# Shaping a nanobody for heat shock protein 15

How can a binder grip a surface that mixes charged side chains, exposed backbone and hydrophobic groups? Burying nonpolar atoms is favorable, but polar groups pulled out of water need new partners. This is the problem a nanobody faces on heat shock protein 15 from Cellvibrionales. All structures and outcomes here are a prediction model's view, not laboratory measurements.

Target sequence: MDKVRIDKWLWAARFYKTRALAKVAVESGKIKLEGKKIKPSRQIEINDTLLIRMNFDDFIIEIKALAERRVSAARAKLLYEETPESLRQRGVERAKRQLAQSIARPTRRPNKKQRRLIHKFLES

Starting nanobody: QVQLQESGGGLVQPGGSLRLSCAASGSTSRINSMGWYRQAPGKQRELVAAISRVGIINYADSVKGRFTISRDNAKNTVYLQMNSLKPEDTAVYYCTADNSYSGIEYWGQGTQVTVSS

The two are predicted to dock like this:
Amino acid sequence: MDKVRIDKWLWAARFYKTRALAKVAVESGKIKLEGKKIKPSRQIEINDTLLIRMNFDDFIIEIKALAERRVSAARAKLLYEETPESLRQRGVERAKRQLAQSIARPTRRPNKKQRRLIHKFLES
Amino acid sequence: QVQLQESGGGLVQPGGSLRLSCAASGSTSRINSMGWYRQAPGKQRELVAAISRVGIINYADSVKGRFTISRDNAKNTVYLQMNSLKPEDTAVYYCTADNSYSGIEYWGQGTQVTVSS
């Protein structure tokens, strides 16, 4: 059965711009494999489940293809599939966070990504 | 090591339909993605649709709801059903495949699709 290091796959699938950034993300606990913290050298297989923590969102994906080299953005989307539960959970958490920000008046300015999301909600 | 044979292009009126096919032969065991890109005169090549071996699909926004990609893994063949065609869809359509493991991409010769009244 073919295997690839998790830091290499994360870079290949374009979750991180470089392998060094992917390695740092794994070492800092932003990535879990089957619910467990792991080393950047841990090898992964097709159908493994990853949790990927990015800012305020947790993505849960299943690996559907292996890659050793960085692929185009269009092809990268075909290497994995976000679980339906992950999509639902992110939607719920995003809505909760936005409500809390509107009520509590944030103690820090929203970042560029958060401002774009708020803007998008206001326009729909 | 992989050869792609396209078919199904042609001339069609606006609102019409075409079905493209592309068969892969050769060293196909590590192909994950198959799909279609297109290039209109004076424009850059752009994604139309791609499908993985397990059926994960990516469509360009401009074709969602009008085009349907499908794949027969046993035949190593990808199909593109193009409905509600518009003049803006006029382009050379290229079949593509990639070895996701190595990142090597394969391209067909292209087939012309012309949408004109």

Numbering is sequential along each chain, rather than by an antibody scheme. The site includes target D2, the loop from K64 to S72, and a helix bearing A74, R75 and L78. The nanobody meets it mainly through its binding loops, CDR1, CDR2 and CDR3. Every change is in the nanobody, and each mutant is compared with the parent sequence, the best design so far, which only a higher-ranking mutant replaces.

## 1. S52W + Y101P

S52 in CDR2 grazes target L78. Y101 in CDR3 rests against target D2, V4, L66 and E68, pairing its backbone with L66 and E68.

The mutant ranks far lower, with no reliable pose. Proline lacks both the aromatic ring and a backbone NH, a plausible cost, although the bulky tryptophan may also contribute.

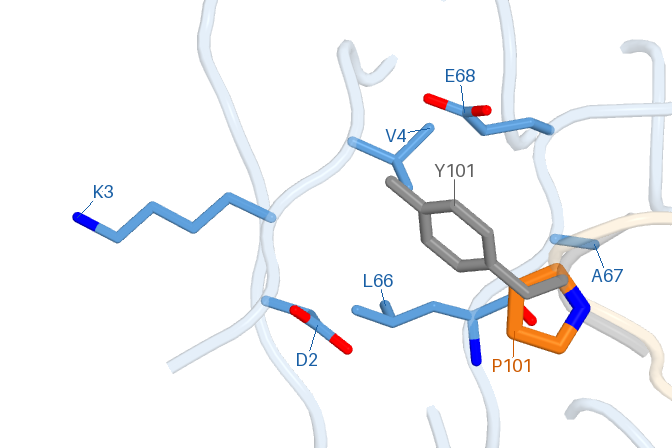
Y101P laid onto the parent pose, with the old side chain gray, the new one orange, and target residues including D2, L66 and E68 blue. These views use one predicted model apiece and draw its polar contacts as dashes; some don't hold up in repeat predictions, and the text doesn't count them.

## 2. R30K + I56L

R30 in CDR1 forms a salt bridge with target D2, while I56 in CDR2 lies against target K64, L78 and E81.

The pair is predicted to improve binding and is carried forward. K30 and L56 keep the same partners. Elsewhere, binder T96 gains a hydrogen bond to target R75, and Y101 reaches target A67. Altering shape while preserving charge and hydrophobicity may let the loops settle better.

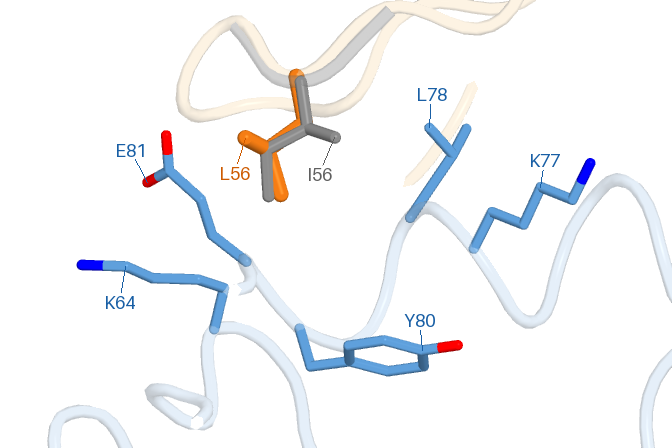
I56L beside target K64, L78 and E81.

## 3. V54I + I57V

In CDR2 of the new parent sequence, V54 only brushes target K64, and I57 target L78.

The modelled interface deteriorates sharply. I54 presses against target K64, V57 stays marginal, and S52 gains contact with target L78. However, Y101 loses its packing against target A67 and a hydrogen bond to E68. A closer fit in CDR2 may come at CDR3's expense.

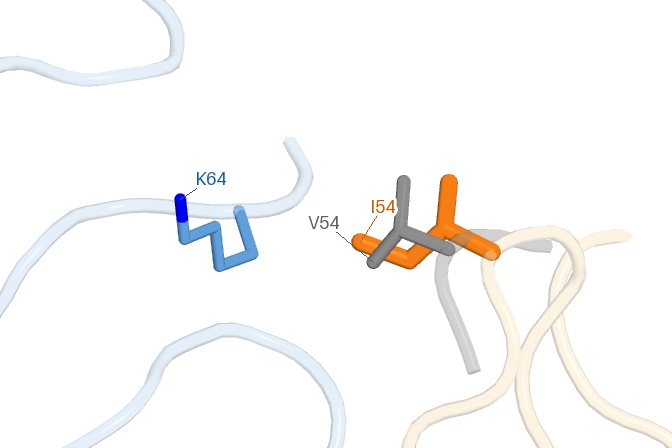
V54I next to target K64.

## 4. D98Y + G103K

In CDR3, D98 lies against target R75 and forms a salt bridge with it, while G103 skims target R69.

These changes are predicted to impair binding severely, and the nanobody's placement becomes uncertain. Removing an acid and adding a base near target arginines is probably unfavorable, and both new side chains need more room.

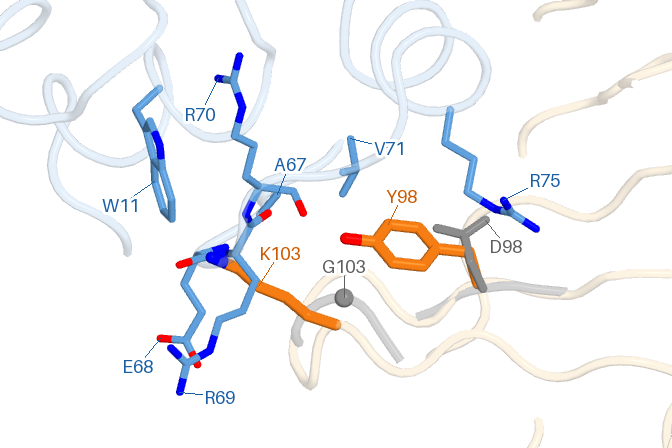
D98Y + G103K laid onto the parent pose near target R69 and R75.

## 5. N32Q + I51V + S52N

N32 in CDR1 sits at the edge of contact with target A65, L78 and L79. I51 and S52 lightly touch target L78.

This mutant ranks much lower. N52 packs against target L78 and hydrogen-bonds to its backbone, but Q32 finds no steady partner. The pose shifts, costing T96 its hydrogen bond and D98 its packing at target R75, and S100 its bond to target L66. These losses apparently outweigh the new contacts.

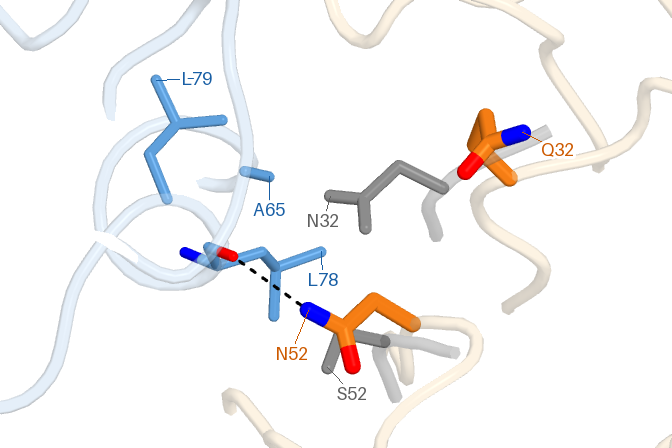
S52N + N32Q with target A65, L78 and L79.

## 6. S33N + L56R

S33 in CDR1 makes glancing contact with target R75 and L78. L56 nestles among target K64, L78 and E81.

Predicted binding is greatly impaired, and no dependable pose emerges. Arginine could in principle pair with target E81, but its charge may sit poorly beside K64 and L78. Asparagine may add crowding.

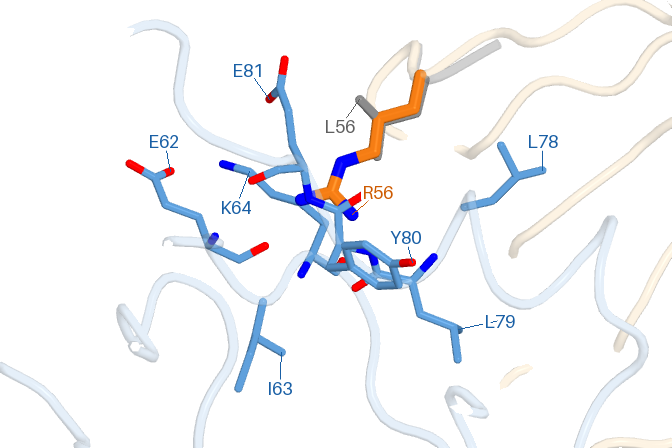
L56R laid onto the parent pose near target K64, L78 and E81.

## 7. V54S + S100P + Y101F

V54 hardly touches target K64, and S100 hydrogen-bonds to the backbone of target L66. Y101 covers target D2, L66, A67 and E68, with hydrogen bonds to K3, L66 and E68.

The modelled interface improves, and all three changes are kept. P100 meets target A67 and makes backbone hydrogen bonds with E68 and R69. F101 still lies against target L66 and E68, without the former hydrogen bonds, and S54 remains peripheral. N32 gains a bond to the backbone of target L78, while framework L47 loses target A74. Proline may stiffen CDR3 with its carbonyl facing the target backbone, though its effect is not isolated.

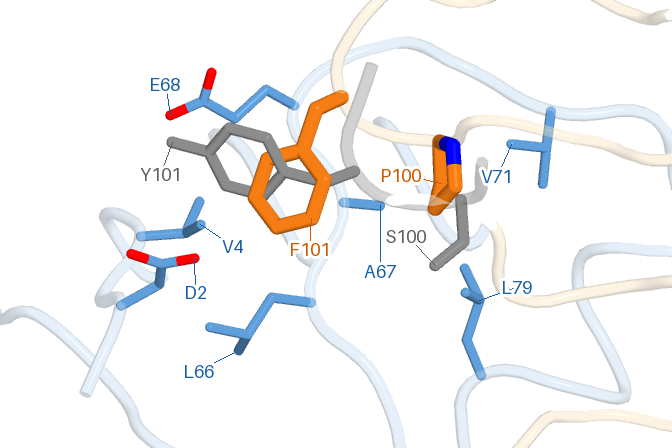
Y101F + S100P against target L66, A67 and E68.

## 8. N32F + L56Y

N32 now touches target A65 and bonds to the backbone of L78. L56 contacts target K64, L78, Y80 and E81.

The mutant ranks far below the parent sequence and cannot be placed with confidence. Phenylalanine has no amide for hydrogen bonding, and either ring may be too large for its position.

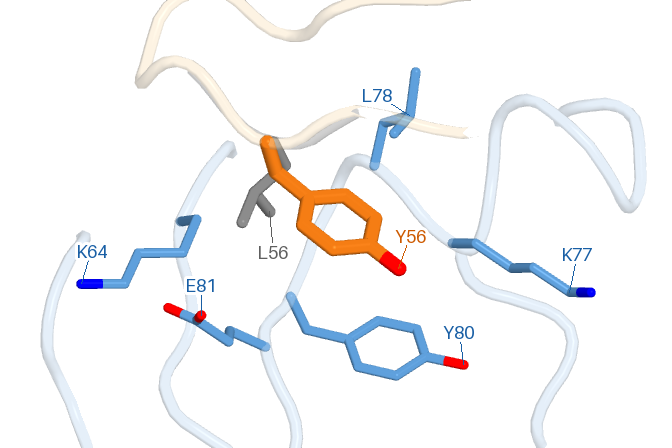
L56Y laid onto the parent pose near target K64, L78 and Y80.

## 9. A50V + A97V

A50 in CDR2 just reaches target L78, as A97 in CDR3 does target R75.

This mutant ranks higher and becomes the parent sequence. V50 and S52 now pack against target L78, and L47 regains target A74, although N32 loses its backbone hydrogen bond. V50 plausibly fills a hydrophobic gap. V97 still scarcely touches the target, but could help indirectly.

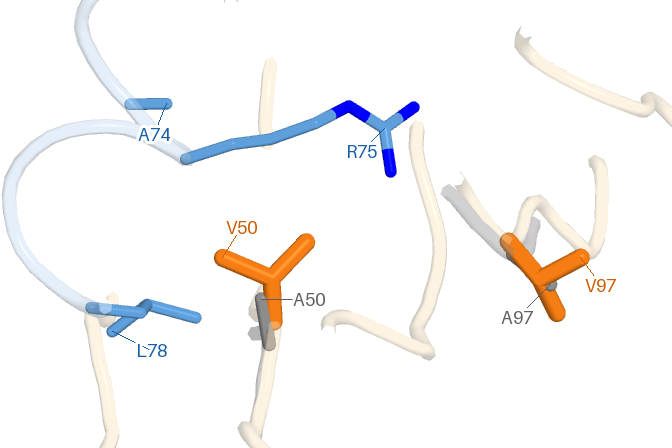
A50V + A97V beside target A74, R75 and L78.

## 10. K30R + V97A + P100T

K30 pairs with target D2, and V97 grazes target R75. P100 rests on target A67 and bonds to the backbone of E68 and R69.

The modelled interface deteriorates greatly. In a shifted pose, R30 and A97 have no lasting contacts, T100 only brushes target V71, and T96 loses its bond to target R75. Arginine and alanine both appeared in earlier parent sequences, so suspicion falls on losing proline, without proof.

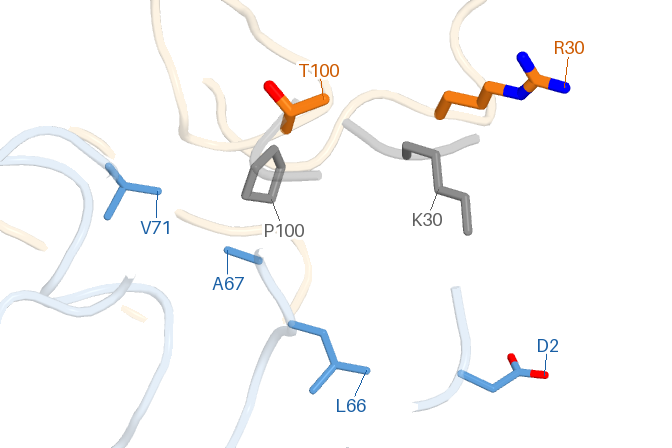
P100T + K30R with target D2, A67 and V71.

## 11. P100R + G103Q

P100 engages the target loop from A67 to R69, while G103 lies at the fringe of target R69.

The pair is predicted to impair binding substantially. R100 forms a salt bridge with target D2, Q103 contacts target R69, and D98 regains its salt bridge with target R75. Yet proline's backbone bonds disappear, as does packing of S33 and E105 against target R75. Added charge pairs seem a poor substitute.

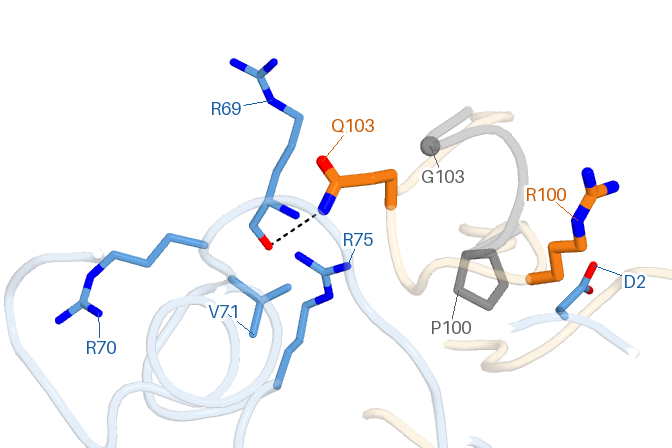
P100R + G103Q near target D2 and R69, with the old binder laid onto the new pose.

## 12. T96K + G103K

T96 hydrogen-bonds to target R75, and G103 has only faint contact with target R69.

The mutant ranks much lower, with no trustworthy pose. Charged lysine cannot accept a hydrogen bond from arginine as threonine can, and both changes probably introduce repulsion.

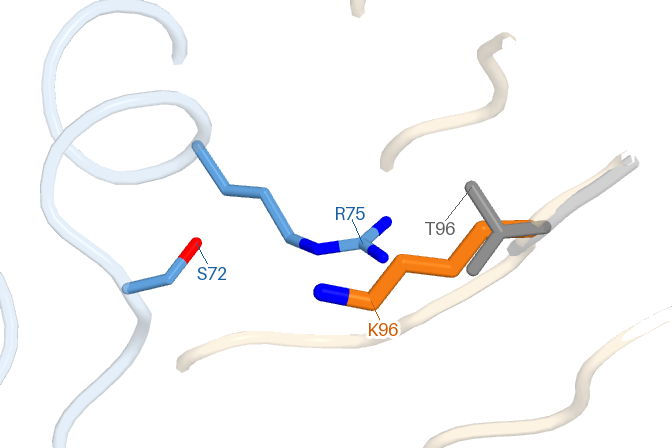
T96K laid onto the parent pose near target S72 and R75.

## 13. N32I + I51T + S52R

N32 loosely borders target A65, L78 and L79. I51 skims target L78, while S52 packs against it.

The modelled interface deteriorates markedly, leaving the pose unresolved. Arginine may be too bulky and polar beside target L78, although either accompanying change could disturb the loops.

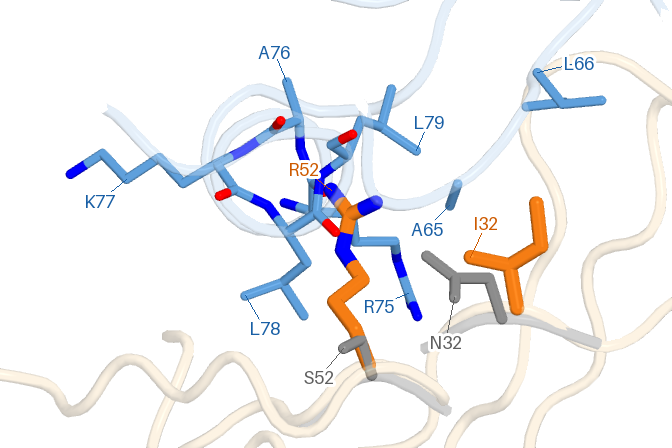
S52R + N32I laid onto the parent pose near target A65, L78 and L79.

## 14. S54I + P100R

S54 makes little contact with target K64, while P100 holds target A67 and the adjoining backbone.

This combination ranks far lower. I54 meets target K64, and R100 pairs with target D2 while keeping a backbone bond to E68. Position 100 loses target A67 and R69, F101 loses target L66, and L56 loses target E81. Again, new contacts appear to displace more useful ones.

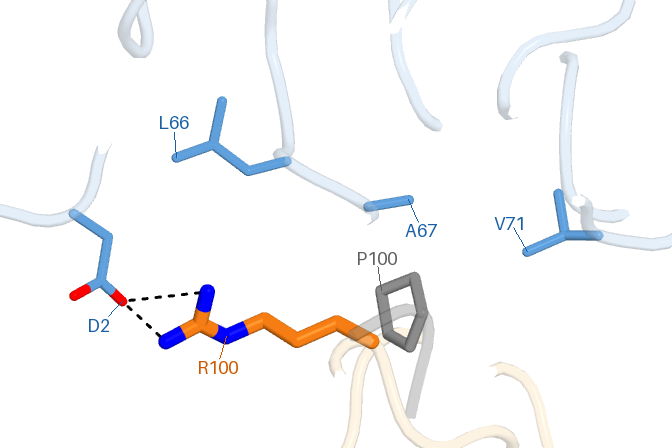
P100R with target D2, L66 and A67.

## 15. L56M + P100D + G103Y

L56 sits against target K64, L78 and E81, P100 follows target A67 to R69, and G103 brushes target R69.

The changes are predicted to impair binding heavily, and no clear pose results. Aspartate may loosen CDR3 and repel target E68, but there are no reliable contacts to identify the cause.

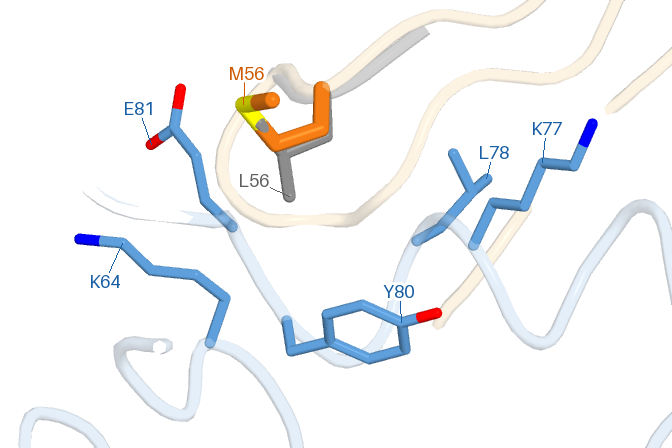
L56M laid onto the parent pose near target K64, L78 and E81.

## 16. V50S + S52T + T96S

V50 and S52 both contact target L78, and T96 bonds to target R75.

The modelled interface deteriorates severely, with the nanobody's position in doubt. Serine at 50 gives up nonpolar surface beside a leucine, a likely penalty. The other changes preserve hydroxyls but alter shape, which may matter too.

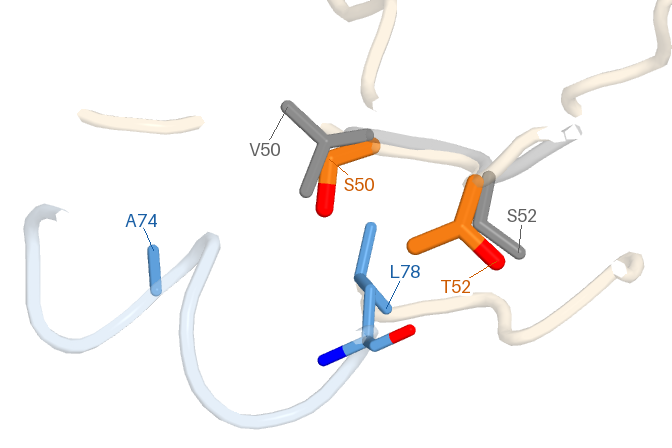
V50S + S52T laid onto the parent pose near target A74 and L78.

## 17. N32D + V97E + P100K

N32 lightly touches target A65, L78 and L79, and V97 target R75. P100 lies along target A67 to R69.

The mutant ranks far lower and lacks a convincing pose. Losing proline may relax CDR3, while the new charges could be costly to bury.

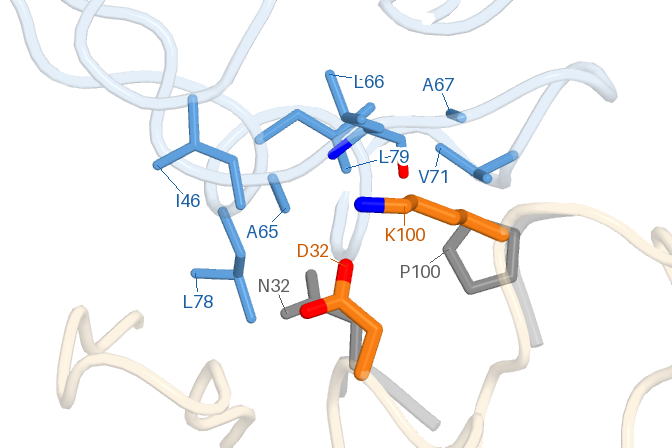
P100K + N32D laid onto the parent pose near target A65, A67 and L78.

## 18. S33R + D98V

S33 and D98 both lie against target R75, with S33 also hydrogen-bonding to it.

Binding is predicted to be strongly impaired, and placement is uncertain. Adding a bulky cation while removing an acid probably makes this surface inhospitable to target R75.

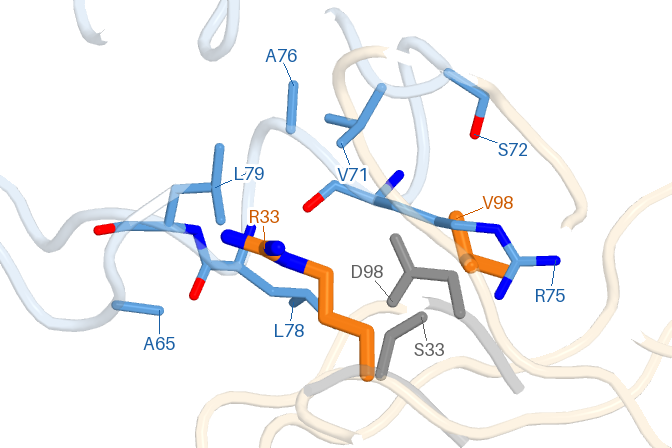
S33R + D98V laid onto the parent pose near target R75 and L78.

## What the target wants

The best design is mutant 9, which ranks far higher than the start and carries R30K + A50V + V54S + I56L + A97V + S100P + Y101F.

Final nanobody: QVQLQESGGGLVQPGGSLRLSCAASGSTSKINSMGWYRQAPGKQRELVAVISRSGLINYADSVKGRFTISRDNAKNTVYLQMNSLKPEDTAVYYCTVDNPFSGIEYWGQGTQVTVSS

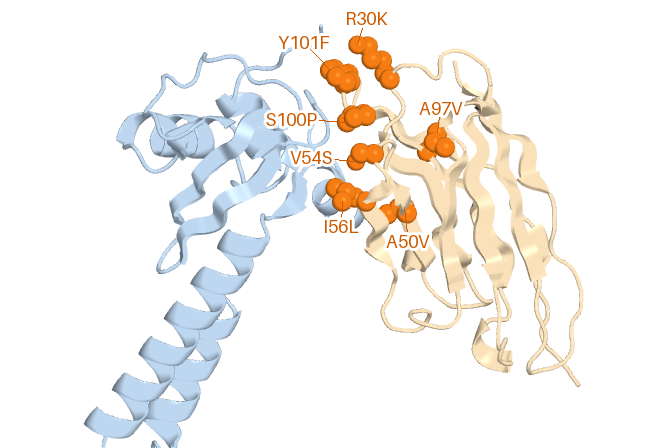
The final complex, with the target pale blue, the binder pale orange, and side chains that differ from the start as orange spheres.

The predictions favor moderately sized aliphatic side chains, V50 and L56, around target L78, with a small serine at 52. Binder L47 packs against target A74, and N58 bonds to that residue's backbone. Around target R75, they favor small hydroxyl groups at S33 and T96 and acids at D98 and E105. Along target L66 to R69, they favor rigid P100 followed by aromatic F101, while K30 supplies a positive partner for target D2.

They disfavor added positive charge near target R69 and R75, larger residues at binder position 52, arginine or tyrosine at 56, and replacing P100, even for a new salt bridge. Because changes always come in groups, each preference is an inference, and each new contact must be weighed against what the rest of the modelled interface gives up.